The target is an mRNA interferase from Bacillota, a type of enzyme that cleaves messenger RNA.

Target sequence: MTDKEVNIMSEIRRGDIWMVDFGVPEDENDHKLHGIRPVVIVSNDSANRHSTVFHAVPLTSKIHKKTYLPTHIFISSFKAVGLRTNSIAQCEQLCDVKDTDLIEKIGKVSKNQLRQITKGMQIQLGMSTKHNNPIA

Starting binder sequence: MTIPEIKAALAKARAYVVELWAELPRVRANPDPDRSTDDAFKIYDKINRTRQEIPELEKALREKEAQ

Folding the sequences together gives this model.
Amino acid sequence: MTDKEVNIMSEIRRGDIWMVDFGVPEDENDHKLHGIRPVVIVSNDSANRHSTVFHAVPLTSKIHKKTYLPTHIFISSFKAVGLRTNSIAQCEQLCDVKDTDLIEKIGKVSKNQLRQITKGMQIQLGMSTKHNNPIA
Amino acid sequence: MTIPEIKAALAKARAYVVELWAELPRVRANPDPDRSTDDAFKIYDKINRTRQEIPELEKALREKEAQ
């Protein structure tokens, strides 16, 4: 293993915010994620230590004014070096990310934010959240 | 646009993206973390906008070369 490969694998943890290069759309009909965007790592840390592929939820600062989606989780930008603006974690856009597409770690979400993102992913995947209601 | 003009625009856009990637370490070296983060996001935005031009130019080139 090179020093770079070891450093990347040991630094990528669930709840971290990374900038990711999703690339350029191939044509006007390309509906996949594209561009350089922040994401929250959501794959478990055992998998993260042993894989070059991670799972992530992208963040957007573009807030829709009309529609609440239960898969959209608000992320406060309070951490000093992470996000410049408040963001939405779009759990319906859960995706895989290769280590070679990771640019830099810019921060991390709180434990509560990660719990909310987990609930958003459960909703997207059709999983029951009946027993996971947060304590008020 | 002519074929040579499209090719020149493609080369210019691609070179600018390379320059923007090369600028990123410099803006991240700024000891002011608010400035460093703000400038890095500006670089990412410029890369994103510039790279969006490339598929349009490639399409135009394919169409011109097919004539």

The site comprises strand residues of the target, including Met19, Asp21, Ile36, Ile103, Glu104 and Ile106, and loop residues such as Val24 and Arg84. The binder, a 67-residue minibinder, meets it with two helices. All structures and binding effects described here are computed, not measured. Each trial mutates the reference, meaning the best design so far, which is initially the starting binder.

## Trial 1

Trp21→Ile + Thr37→Asn + Lys59→Asn is predicted to diminish affinity sharply. Binder Trp21, on the first helix, rests against target Ile36 and Ile103, whereas the smaller Ile makes no lasting contact. On the second helix, position 37 trades its packing on target Arg84 for a graze with Gly82, and position 59 loses a faint contact with target Glu28. Lost nonpolar packing is a plausible cause, though no mutation is isolated.

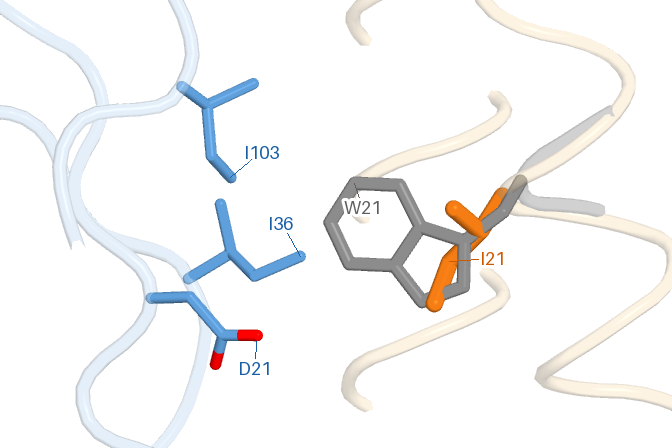
Trp21→Ile near target Asp21, Ile36 and Ile103, with the old side chain gray, the new one orange and target residues blue. Throughout, dashed lines are the polar contacts of just the one model drawn; the text goes by what most predictions agree on, which may be fewer bonds.

## Trial 2

With Val17→Asn + Trp21→Phe, predicted binding gets worse. Phe21 retains target Ile36 but not Ile103, suggesting that a single ring is too short to span both. Binder Pro55 also loses its packing on target Val24. Position 17 has no stable target contact in either form, though a polar Asn could unsettle the first helix.

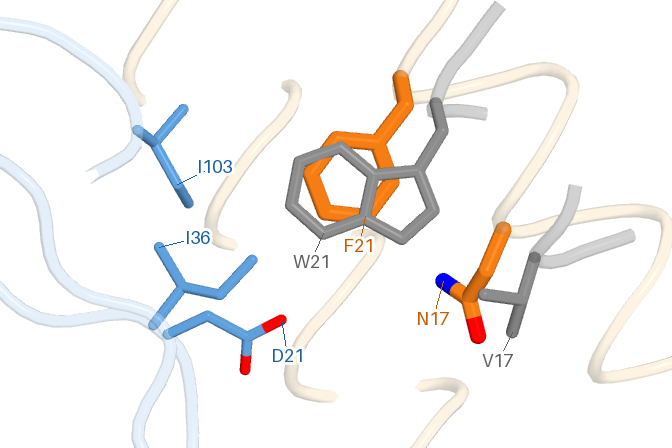
Val17→Asn + Trp21→Phe, with target Asp21, Ile36 and Ile103.

## Trial 3

According to the structural model, Arg28→Glu + Lys59→Leu greatly decreases binding, and no reliable bound arrangement emerges. In the reference, binder Arg28 lies against target Glu104 and forms a salt bridge with it. Glu would replace that attraction with repulsion, which probably matters more than the marginal contact of Lys59.

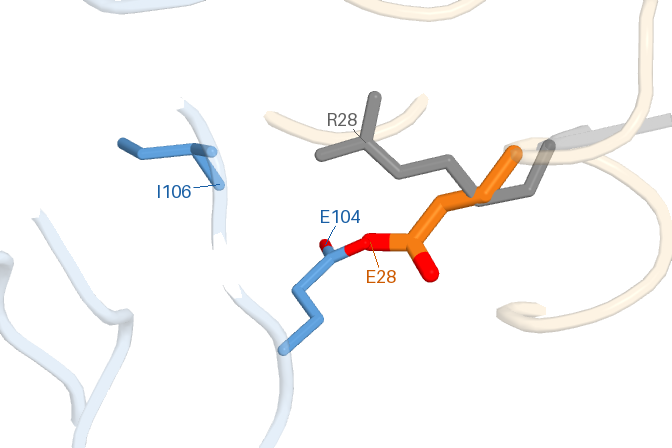
Arg28→Glu overlaid on the reference pose, with target Glu104 and Ile106.

## Trial 4

The binder carrying Arg28→Glu + Asp38→Phe + Lys59→Arg is predicted to fall far short of the reference. Its placement is again uncertain. The charge reversal at 28 recurs, and Phe38 removes an acid that sits against target Arg84. Keeping position 59 positive near target Glu28 does not offset these changes.

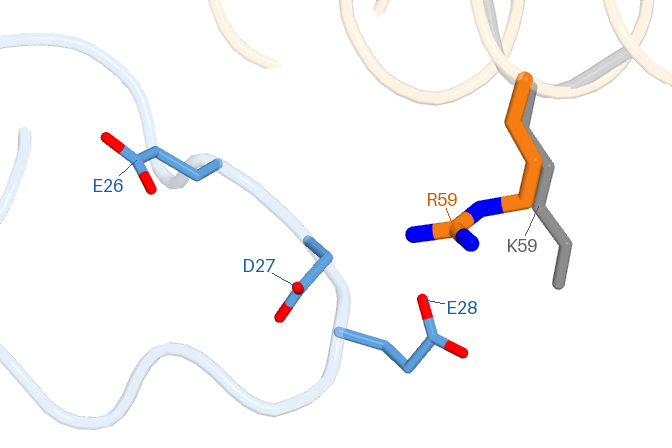
Lys59→Arg overlaid on the reference pose, with target Glu26, Asp27 and Glu28.

## Trial 5

Pro33→Val + Tyr44→Phe + Gln52→His appears, in the model, to weaken affinity greatly. Binder Tyr44, on the second helix, packs against target Met19, Ile36 and Ile103 and hydrogen-bonds to Glu104. Phe preserves the packing but lacks the hydroxyl for that bond. Position 33 stays off the target, and His52 only brushes target Pro25 and His34. The hydroxyl thus seems important, although replacing Pro33 could also alter the backbone.

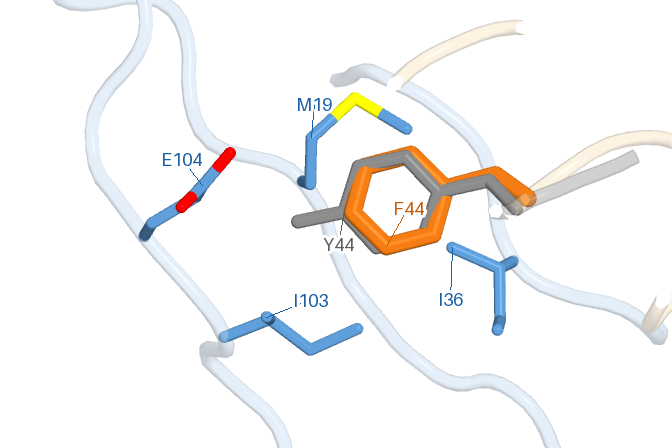
Tyr44→Phe, with target Met19, Ile36, Ile103 and Glu104.

## Trial 6

For Leu24→Trp + Tyr44→Asp, computed binding becomes much worse, with no dependable pose. Asp44 would remove the ring from a hydrophobic patch and put negative charge near target Glu104. Binder Leu24 only skims target Ile103, and whether a bulky Trp fits there is unresolved.

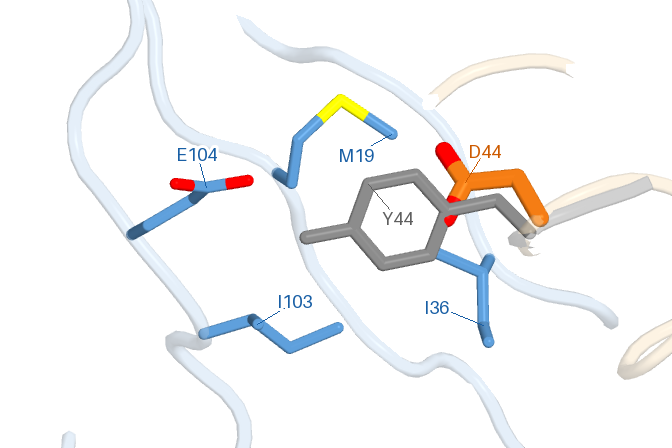
Tyr44→Asp overlaid on the reference pose, with target Met19, Ile36, Ile103 and Glu104.

## Trial 7

The model indicates that Thr37→Leu + Tyr44→Lys + Asn48→Glu strongly reduces binding, and it cannot place the binder with confidence. Lys44 might pair with target Glu104 but offers no ring for the nonpolar patch. Binder Asn48 packs on target Gly35 and Ile36 and hydrogen-bonds to the Ile36 backbone, a close fit that the longer, charged Glu may not reproduce. The effect of Leu37 beside target Arg84 is unknown.

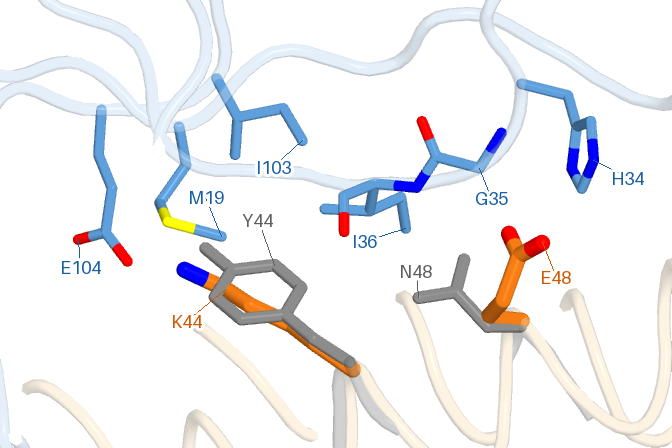
Tyr44→Lys + Asn48→Glu overlaid on the reference pose, with target Met19, Gly35, Ile36, Ile103 and Glu104.

## Trial 8

A design with Arg28→Thr + Asp38→Asn + Tyr44→Ile is expected to bind far less well than the reference. No convincing complex is obtained. Thr28 and Ile44 give up both the salt bridge and the hydrogen bond to target Glu104, while Asn38 neutralizes the charge beside target Arg84. Nonpolar character at 44 is not enough in this combination.

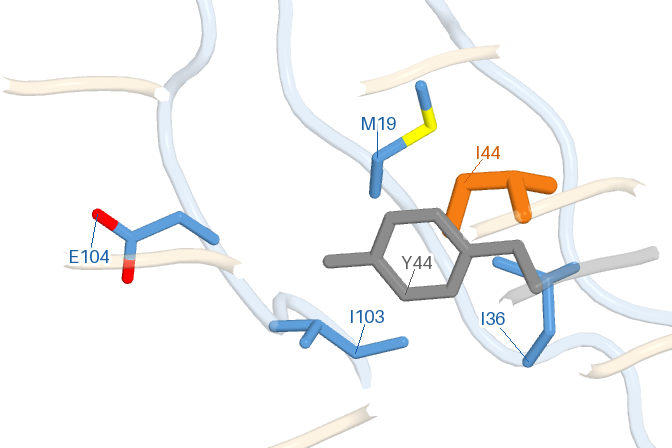
Tyr44→Ile, with target Met19, Ile36, Ile103 and Glu104.

## Trial 9

Leu24→Arg + Arg28→Met is predicted to lower affinity. Met28 still packs against target Glu104, and the salt bridge passes to binder Arg24, one helical turn away, whose Leu predecessor lightly touched target Ile103. The relocated charge may explain why the complex holds together, but it appears an imperfect substitute for Arg28.

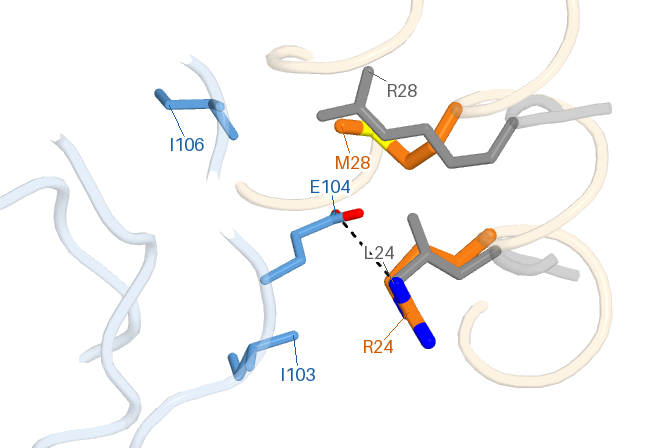
Leu24→Arg + Arg28→Met, with target Ile103, Glu104 and Ile106.

## Trial 10

With Arg28→Pro + Asp38→Phe + Arg51→Glu, modelled binding deteriorates severely, leaving the pose undefined. Binder Arg51, on the second helix, normally forms a salt bridge with target Asp21 and leans on Val24, so Glu would set acid against acid. Pro28 removes the bridge to target Glu104 and may distort the first helix, while Phe38 withdraws the acid near target Arg84.

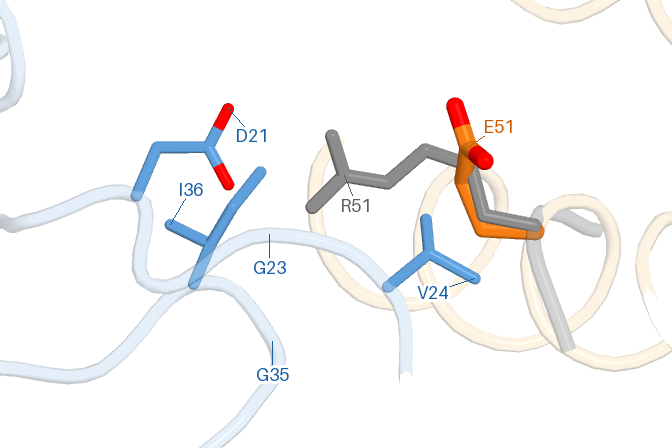
Arg51→Glu overlaid on the reference pose, with target Asp21, Val24 and Ile36.

## Trial 11

In the structural model, Leu24→Phe + Ile47→Met decreases binding. Position 24 shifts from a light touch on target Ile103 to packing on Glu104, a charged partner ill suited to a nonpolar ring. Met47 contacts target Ile36 just as Ile did, and binder Pro55 loses target Val24. The altered side chains may seat the helices less well.

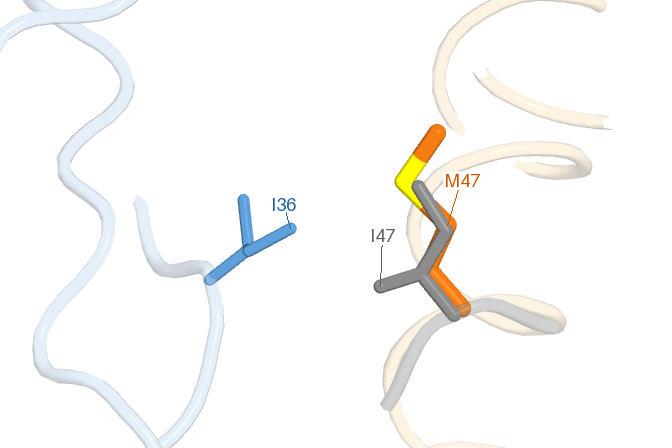
Ile47→Met beside target Ile36.

## Trial 12

The variant bearing Leu24→His + Arg28→Val + Arg51→Trp is computed to underperform the reference by a wide margin. It has no trustworthy pose. The salt bridges to target Glu104 and Asp21 are removed together, and the mostly neutral His24 is unlikely to stand in for Arg28.

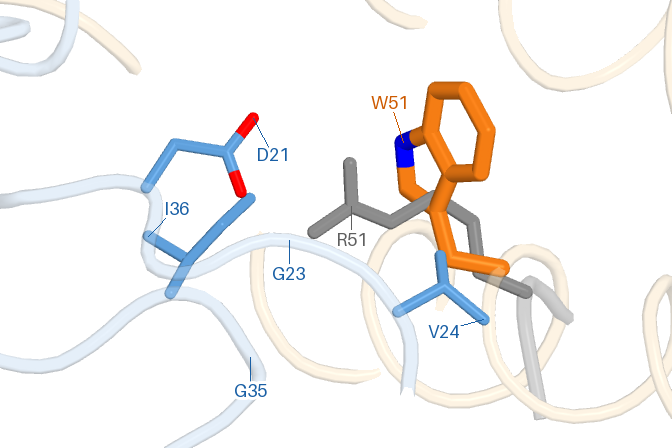
Arg51→Trp overlaid on the reference pose, with target Asp21, Val24 and Ile36.

## Trial 13

Arg51→Tyr + Lys59→Leu seems, by prediction, to leave affinity about intact. Tyr51 exchanges the salt bridge to target Asp21 for a hydrogen bond and packs on Asp21, Gly23, Val24 and Gly35. Binder Trp21, Gln52 and Ile54 gain contacts with target Asp21, His34 and Val24, respectively. These additions may compensate for the lost charge. Leu59, like Lys, hardly meets target Glu28. With no net gain, the starting binder remains the reference.

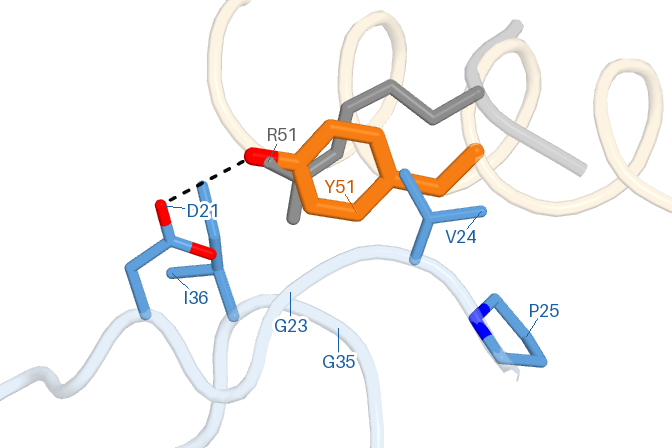
Arg51→Tyr, with target Asp21, Gly23, Val24 and Gly35.

## Trial 14

For Thr37→Asp + Tyr44→Arg + Pro55→Arg, predicted binding drops steeply, and the binder's position is unresolved. Arg44 would bring charge onto target Met19, Ile36 and Ile103, and Arg55 would do likewise at Val24. Any attraction between binder Asp37 and target Arg84 is apparently insufficient to compensate.

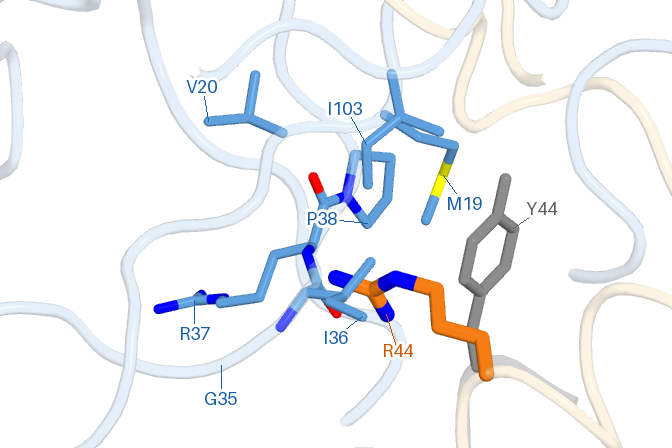
Tyr44→Arg overlaid on the reference pose, with target Met19, Ile36 and Ile103.

## Trial 15

According to the model, Lys42→Arg + Gln52→Asn + Glu65→Leu increases binding. None of the original residues, all on the second helix, has a persistent target contact. Arg42 now lies near the like-charged target Arg84, Asn52 grazes target Pro25 and His34, and Leu65 stays off the target. These contacts do not explain the gain. All three mutations are carried into the new reference.

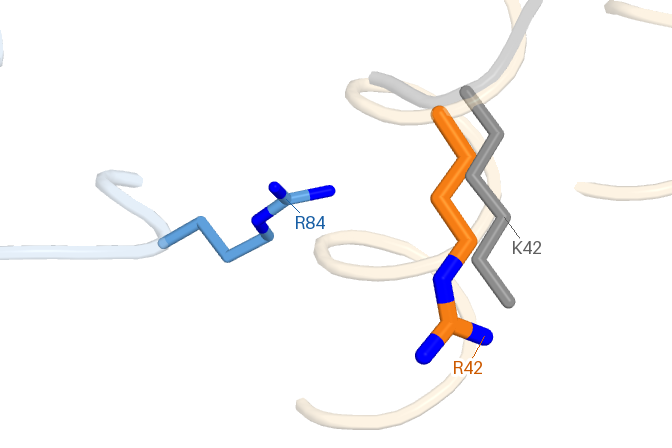
Lys42→Arg beside target Arg84.

## Trial 16

The binder carrying Asp34→Lys + Pro55→Val is predicted to outperform the new reference. In that reference, binder Pro55 only skims target Pro25, whereas Val55 packs against target Val24. This nonpolar contact, together with removal of a proline from the second helix, may account for the gain. Position 34 makes no regular target contact, but an indirect contribution is possible. Both mutations are retained in the reference.

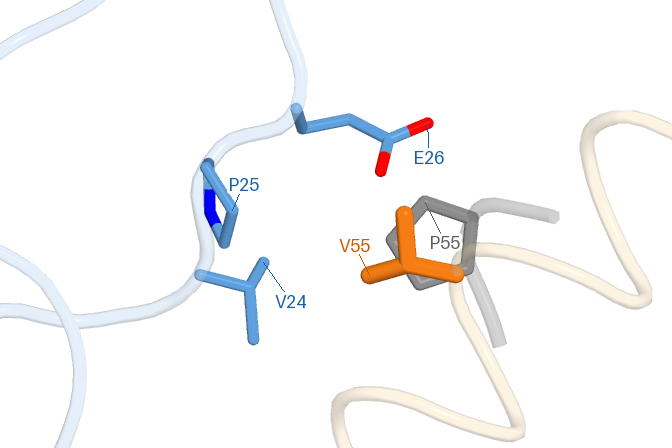
Pro55→Val, with target Val24, Pro25 and Glu26.

## Trial 17

Phe41→Arg + Val55→Pro is expected to diminish affinity drastically, and no credible pose results. Binder Phe41 nestles among target Met19, Leu83, Arg84 and Ile106, where Arg would bring positive charge into largely nonpolar surroundings and close to another arginine. Earlier designs dock with Pro55, so Arg41 is the likelier cause. The reference is unchanged.

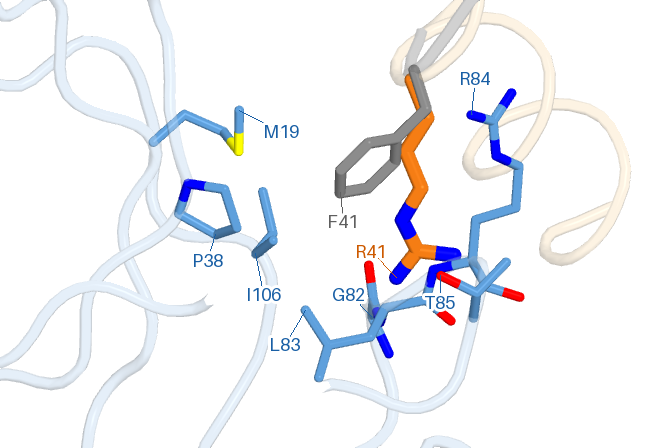
Phe41→Arg overlaid on the reference pose, with target Met19, Leu83, Arg84 and Ile106.

## Final design and site requirements

The best design is that of trial 16, which carries Asp34→Lys + Lys42→Arg + Gln52→Asn + Pro55→Val + Glu65→Leu. It is predicted to bind far better than the starting binder, with a confidently modelled interface.

Final binder sequence: MTIPEIKAALAKARAYVVELWAELPRVRANPDPKRSTDDAFRIYDKINRTRNEIVELEKALREKLAQ

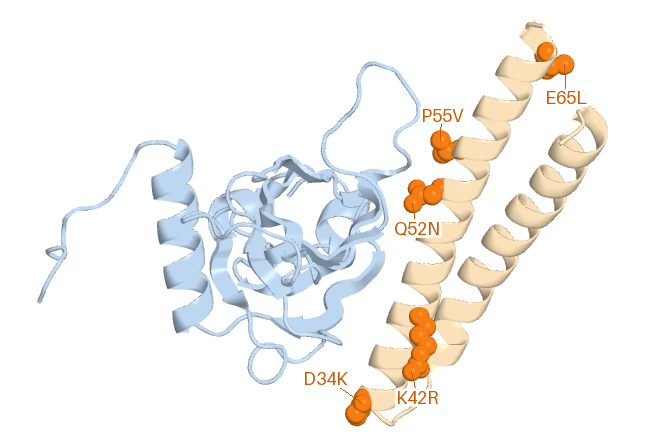
The final complex, with the target pale blue, the binder pale orange and side chains that differ from the start as orange spheres.

The predictions favor an aromatic core on the binder: Trp21 spanning target Ile36 and Ile103, Phe41 against Met19, Leu83 and Ile106, and Tyr44 covering the nonpolar patch while hydrogen-bonding to Glu104. Binder Ile47 and Asn48 complete the fit around target Ile36, and nonpolar Val55 suits target Val24.

Around this core, the model prefers polar partners: binder Arg28 for target Glu104, Arg or possibly Tyr at 51 for target Asp21, and Thr37, Asp38 and the salt-bridging Asp45 for target Arg84. It disfavors acids at binder positions 28 and 51, charges at 41 and 44, smaller residues at 21 and loss of the Tyr44 hydroxyl. Because every trial combines mutations, each preference remains an inference.